Nanobody mutations at a loop-rich site on Ruegeria HisA1

A tryptophan, set in a loop between an isoleucine and a histidine, was the most distinctive residue of this site. The target was 1-(5-phosphoribosyl)-5-[(5-phosphoribosylamino)methylideneamino] imidazole-4-carboxamide isomerase 1 (HisA1) from Ruegeria sp., and the binder was a 119-residue nanobody.

Target sequence: MMIYPTMELLDGRCVTLDKGNLDAPMIWHVDPVETAKGFAEAGAEWMHLTDFNALQGDSSNQDLVEELIRTAGLPIQLGGGIRSREQAEFWIEKGVGRVVIGTMAAYDPAAVAELAKYYPDQVVLAVDVWQGQVMTEGWRKSGAWTPEAFVKAFGNAPFAGILVTDIDSDMSDLDAQLGLISGLAEQAHSPVIASGVVRSKDDISRLKYLPNISGALVGRALFNKTITLEEAMETAQPNPEPVAEFL

Starting nanobody: EVQLVESGGGLVQPGGSLTLSCAASGFTVSSNYLAWYRQAPGKKRELVAGITSGGSTVYMDSVKGRFTISRDNAKNSVYLQMNSLRAEDTAVYYCATYEQTGSYTFDYWGQGTLVTVSS

All structures and binding effects here were computed, and only experiments could confirm them. Numbering ran sequentially along each chain, without an antibody scheme. Each step mutated the baseline, meaning the best nanobody so far, beginning with one that could not be reliably placed on the target.

Step 1 put E99S and S103E into CDR3, and on this prediction binding was no different. Neither the start nor the variant had a dependable pose, so there were no contacts to compare, and the start remained the baseline.

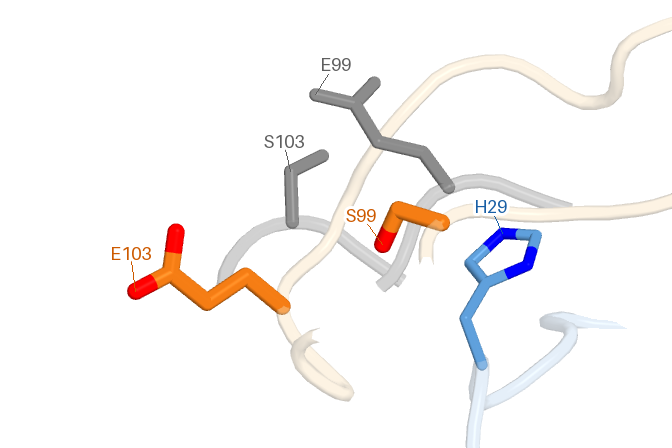
E99S and S103E with target H29, showing old side chains in gray, new ones in orange and target residues in blue. Dashes in these pictures mark polar contacts in a single prediction; the text counts only contacts that most of the models share.

Step 2, Y59Q in CDR2, was predicted to fare as poorly as the baseline. Exchanging an aromatic ring for a flexible amide left the placement unresolved, and the mutation was dropped.

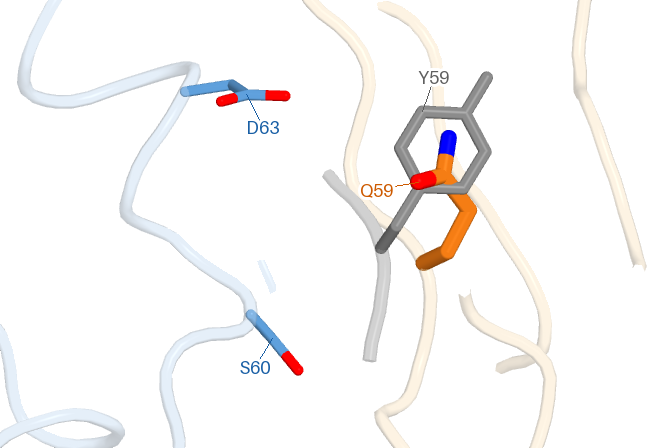
Y59Q with target S60 and D63.

In the Y104K variant of step 3, the modelled interaction was greatly strengthened, and this became the baseline. The nanobody now had a credible pose, yet the new CDR3 lysine made no lasting contact with the target. Losing the tyrosine may have let the loop settle differently, but direct contacts did not explain the gain.

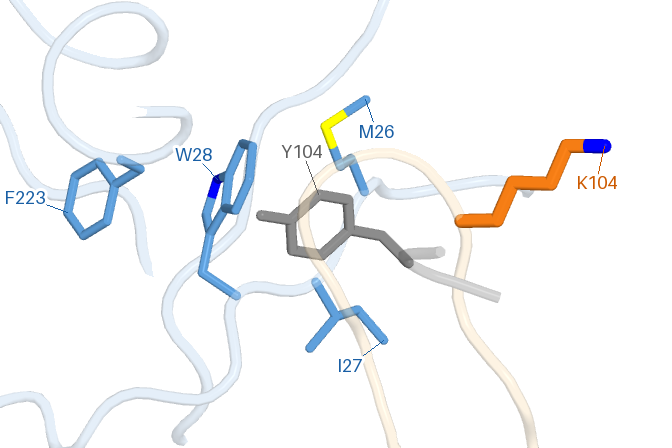
Y104K with target M26, I27, W28 and F223.

Step 4 combined E99S, T101E and D107V, which made predicted binding far weaker. Binder E99 had only grazed target H29, while T101 and D107 had no steady partners, but the pose became unreliable. An indirect effect on CDR3 shape was possible, and the set was discarded.

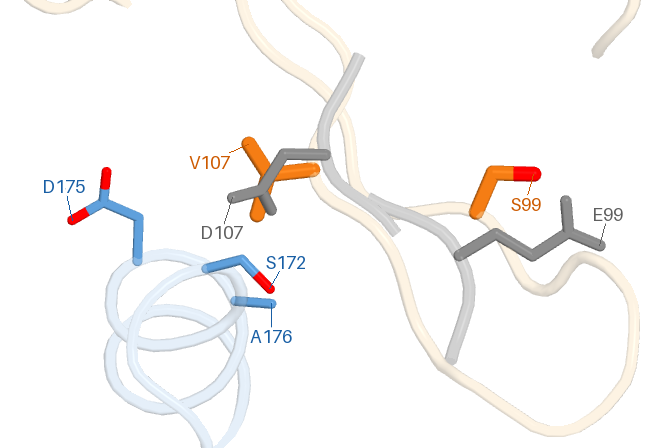
D107V and E99S with target S172, D175 and A176.

Step 5, with N32D, E99S and T101E, was computed to fall far below the baseline and was rejected. In CDR1, N32 had rested against target H29; the aspartate kept that contact and added a hydrogen bond to it. However, binder position 99 lost its light touch on the same histidine, E101 found no partner, and the pose shifted. One extra hydrogen bond was a poor guide to the whole interface.

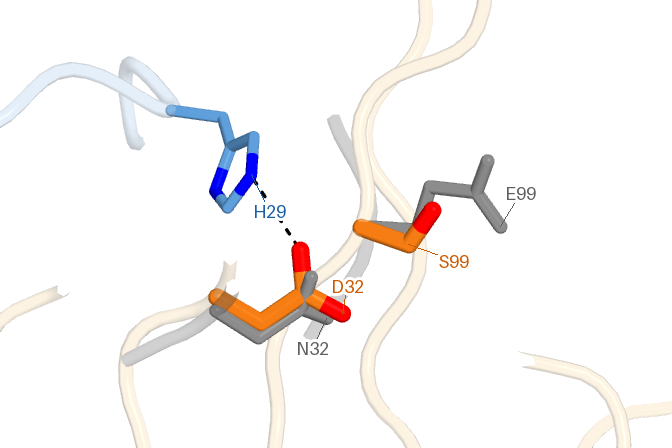
N32D and E99S with target H29.

With E99T and T101V in step 6, the predicted interaction was much stronger, and both were kept. Binder T99 still only brushed target H29, and V101 stayed unengaged. The new contact lay in CDR2, where the backbone of Y59 hydrogen-bonded to the backbone of target S60. This suggested that the pair helped seat the nanobody as a whole, though neither mutation could be credited alone.

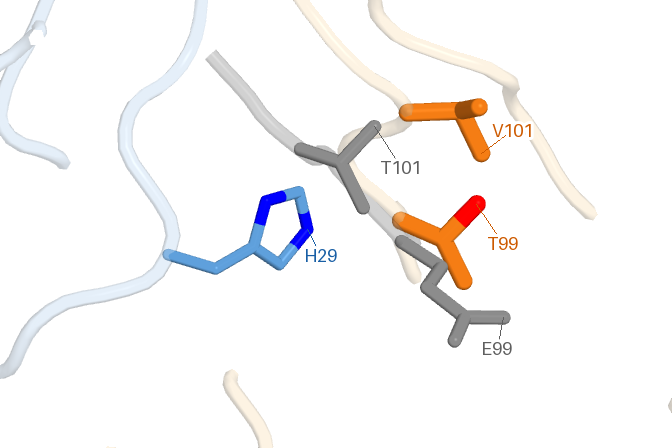
E99T and T101V with target H29.

Step 7 introduced T99S, V101E and D107E, and binding was expected to weaken. Position 99 lost its slight contact with target H29, neither glutamate engaged the target, and the nanobody adopted another pose. The small local change did not explain that move, and the baseline stood.

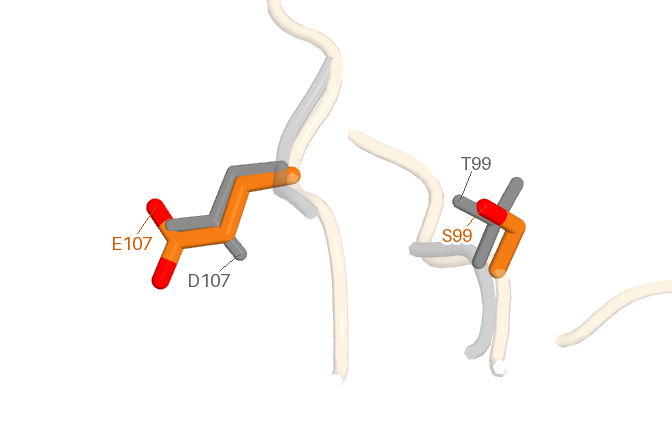
T99S and D107E, with no target residues drawn.

The step 8 set, S53K, Y98S, T99H and Q100M, trailed the baseline by a wide predicted margin and was dropped. Binder Y98 had hydrogen-bonded to target R13 and lain against R13 and I27. Binder Q100 had packed against target M26 and W28 while bonding to the H29 backbone. The other two positions had made only glancing contacts. No reliable pose survived, plausibly because serine lacked the ring's reach and methionine lacked the amide's hydrogen bonding.

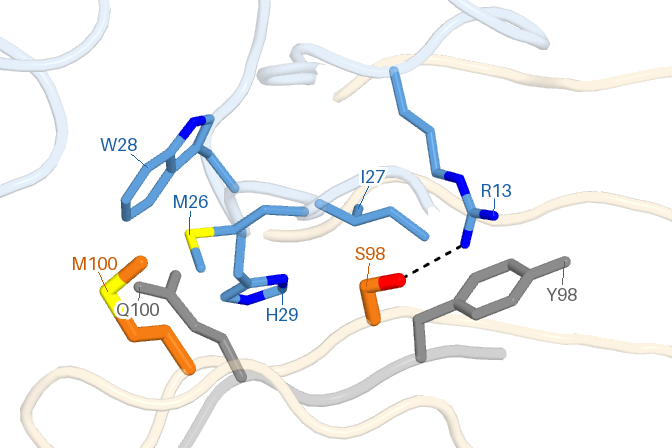
Y98S and Q100M with target R13, M26, I27, W28 and H29.

In step 9, carrying T52W, S56K, V58H, Y59L and S103V, the modelled interaction was severely weakened, so none was retained. Binder T52 had hydrogen-bonded to target D31 and leaned on P32, binder S56 had bonded to target E67, and binder V58 had nestled against target G12, S60 and L64. The variant could not be placed with confidence. Larger side chains may have crowded this CDR2 surface, even though lysine might have seemed a natural partner for E67.

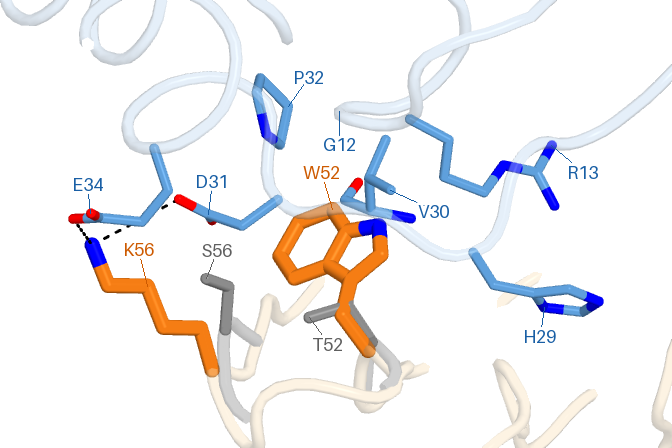
T52W and S56K with target residues including H29, V30, D31 and P32.

Step 10 brought S53H, K64R, T99V, V101E and S103E, which made predicted binding stronger and were all carried forward. Three marginal contacts became substantial. Binder H53 packed along target H29, V30 and D31, hydrogen-bonding to H29 and the V30 backbone. Framework R64 formed a salt bridge with target D63 and bonded to the S59 backbone. Binder E103 formed a salt bridge with target R220, lay against W28 and N224, and hydrogen-bonded to N224.

Binder Y98 also gained contacts with target W28, while binder V58 lost its packing on target S60; V99 and E101 had no steady partners. Longer reach and complementary charges probably helped, although no mutation was isolated.

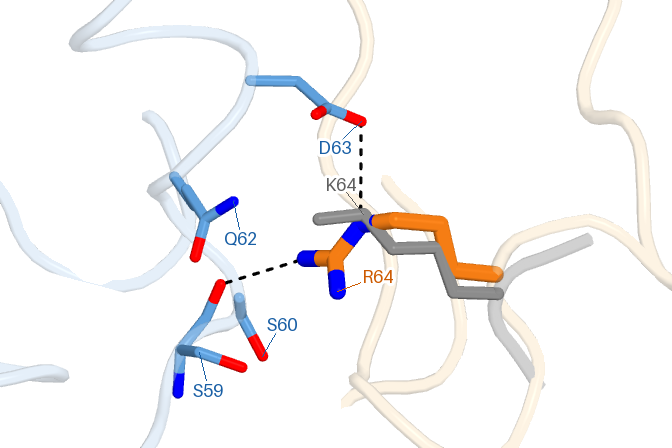
K64R with target S59, S60, Q62 and D63.

Step 11, comprising T57S, V58N and T105F, was predicted to fall far short of the baseline and was discarded. Binder T57 had been peripheral, but V58 had packed against target G12 and L64, and binder T105 had held target I27 through packing and a hydrogen bond to its backbone. The pose became uncertain, perhaps because asparagine suited a nonpolar contact poorly or because phenylalanine had no hydroxyl.

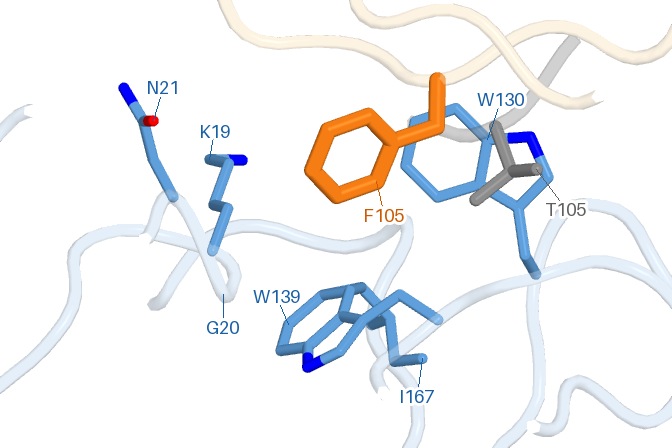
T105F with target K19, G20, N21, W130, W139 and I167.

In the Y33E and Q100N variant of step 12, the computed interaction was much weaker, and the baseline held. Binder Y33 had bonded to the backbone of target D11 and rested on R13; in a different pose, E33 bonded to target S205 instead. Binder N100 kept none of the glutamine's contacts with target M26, W28 and H29. The aromatic ring, the longer amide or both seemed important to the original seating.

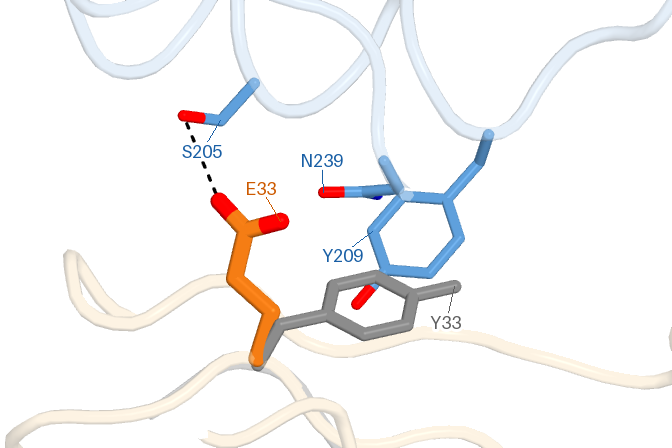
Y33E with target S205, Y209 and N239.

Step 13 made H53Q, A96V and V99K, and on this prediction binding was slightly stronger, so all were adopted. Binder Q53 kept the bond to the target V30 backbone and the packing on D31, but let go of H29. Neither V96 nor K99 engaged the target. Binder Y33 gained packing on target G12, and binder Y98 traded its contacts with target W28 for a hydrogen bond to R13. The small gain had no clear single source.

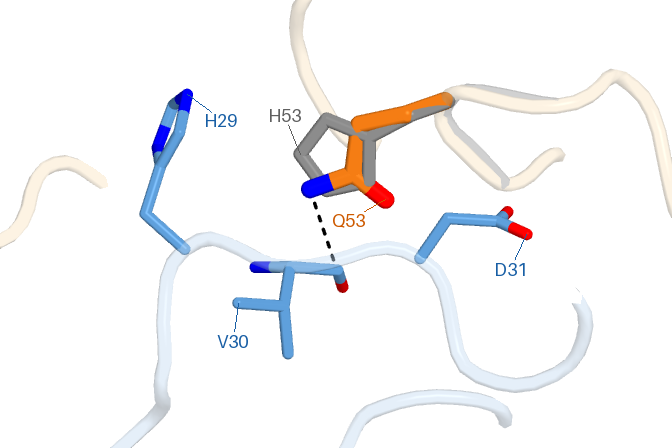
H53Q with target H29, V30 and D31.

The step 14 pair, K104M and T105W, underperformed the baseline in the prediction and was not kept. Position 104 skimmed target M26 either way. Binder W105 packed against target M26 and I27, but bonded to the backbone of P25 in place of I27. Although binder Y59 regained its backbone bond to target S60, binder R64 lost its bond to target S59, and binder E103 came off target W28. The bulkier ring may have disturbed the wider fit.

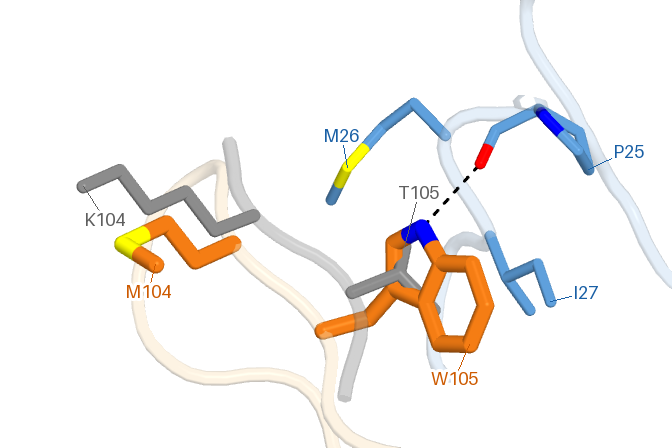
T105W and K104M with target P25, M26 and I27.

With Y98W alone in step 15, the modelled interaction was roughly preserved. Tryptophan kept the packing on target R13 and I27 without the hydrogen bond to R13, suggesting that aromatic surface mattered more than the hydroxyl. The baseline retained tyrosine.

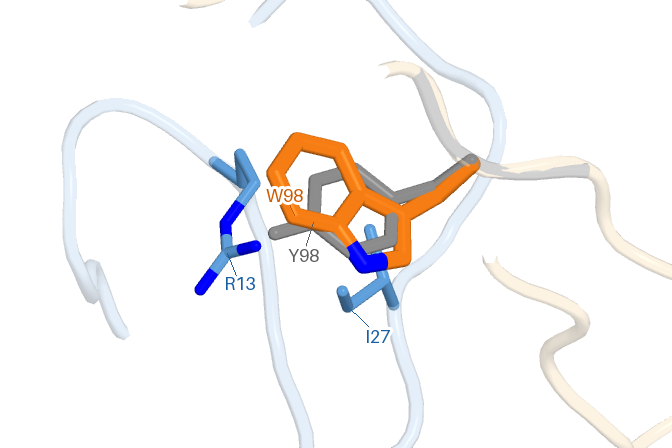
Y98W with target R13 and I27.

Step 16 tried G50A and K99T, which made little predicted difference and were left out. Binder A50 just reached target D11, and position 99 remained free of steady contacts. Elsewhere, gains and losses appeared to cancel: a hydrogen bond to target H29 passed from binder S31 to N32, and binder Q53 and Y98 added contacts, while packing on target G12 was lost.

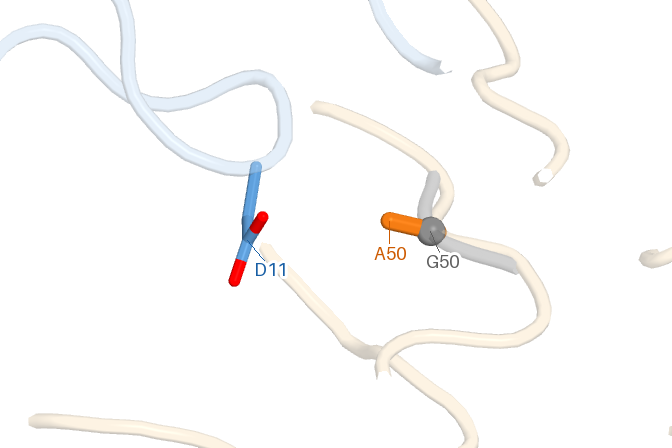
G50A with target D11.

The best design overall came from step 13 and was predicted to bind far better than the start. It carried S53Q, K64R, A96V, E99K, T101E, S103E and Y104K.

Final nanobody: EVQLVESGGGLVQPGGSLTLSCAASGFTVSSNYLAWYRQAPGKKRELVAGITQGGSTVYMDSVRGRFTISRDNAKNSVYLQMNSLRAEDTAVYYCVTYKQEGEKTFDYWGQGTLVTVSS

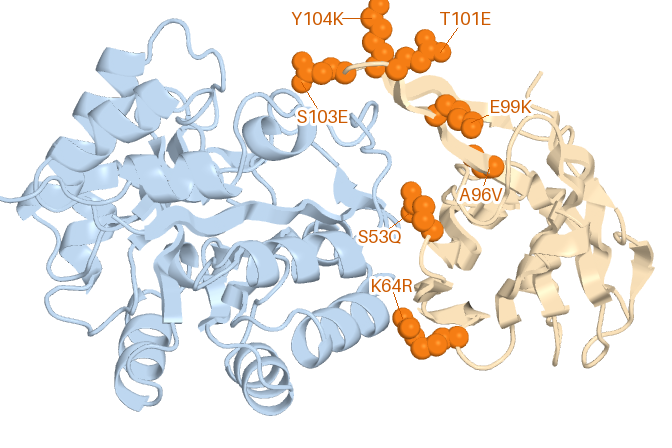
The final complex, with the target pale blue, the binder pale orange and side chains that differ from the start as orange spheres.

The predictions favored a binder that followed the target loop from M26 to P32, packing against its side chains and hydrogen-bonding to its backbone. In CDR3 this meant tyrosine or tryptophan at 98 against target R13 and I27, glutamine at 100 across target M26, W28 and H29, glutamate at 103 by target W28 and N224, and threonine at 105 on target I27. The salt bridge to target R220 was absent from the final model. In CDR2, they favored small hydroxyl side chains at 52 and 56 for target D31 and E67, glutamine or histidine at 53, and a compact nonpolar residue at 58. Binder Y33, Y37 and L47 gathered around target D11, while framework D61 and R64 met target S59, with R64 also pairing with target D63.

Replacing the tyrosine at 104 with lysine helped despite little direct contact, and positions 99 and 101 accepted both charged and uncharged residues. The predictions disfavored sets that enlarged 52, 56 or 105, made 58 polar, removed the ring at 33 or 98, or replaced Q100, although each of those warnings came from mutations made in combination.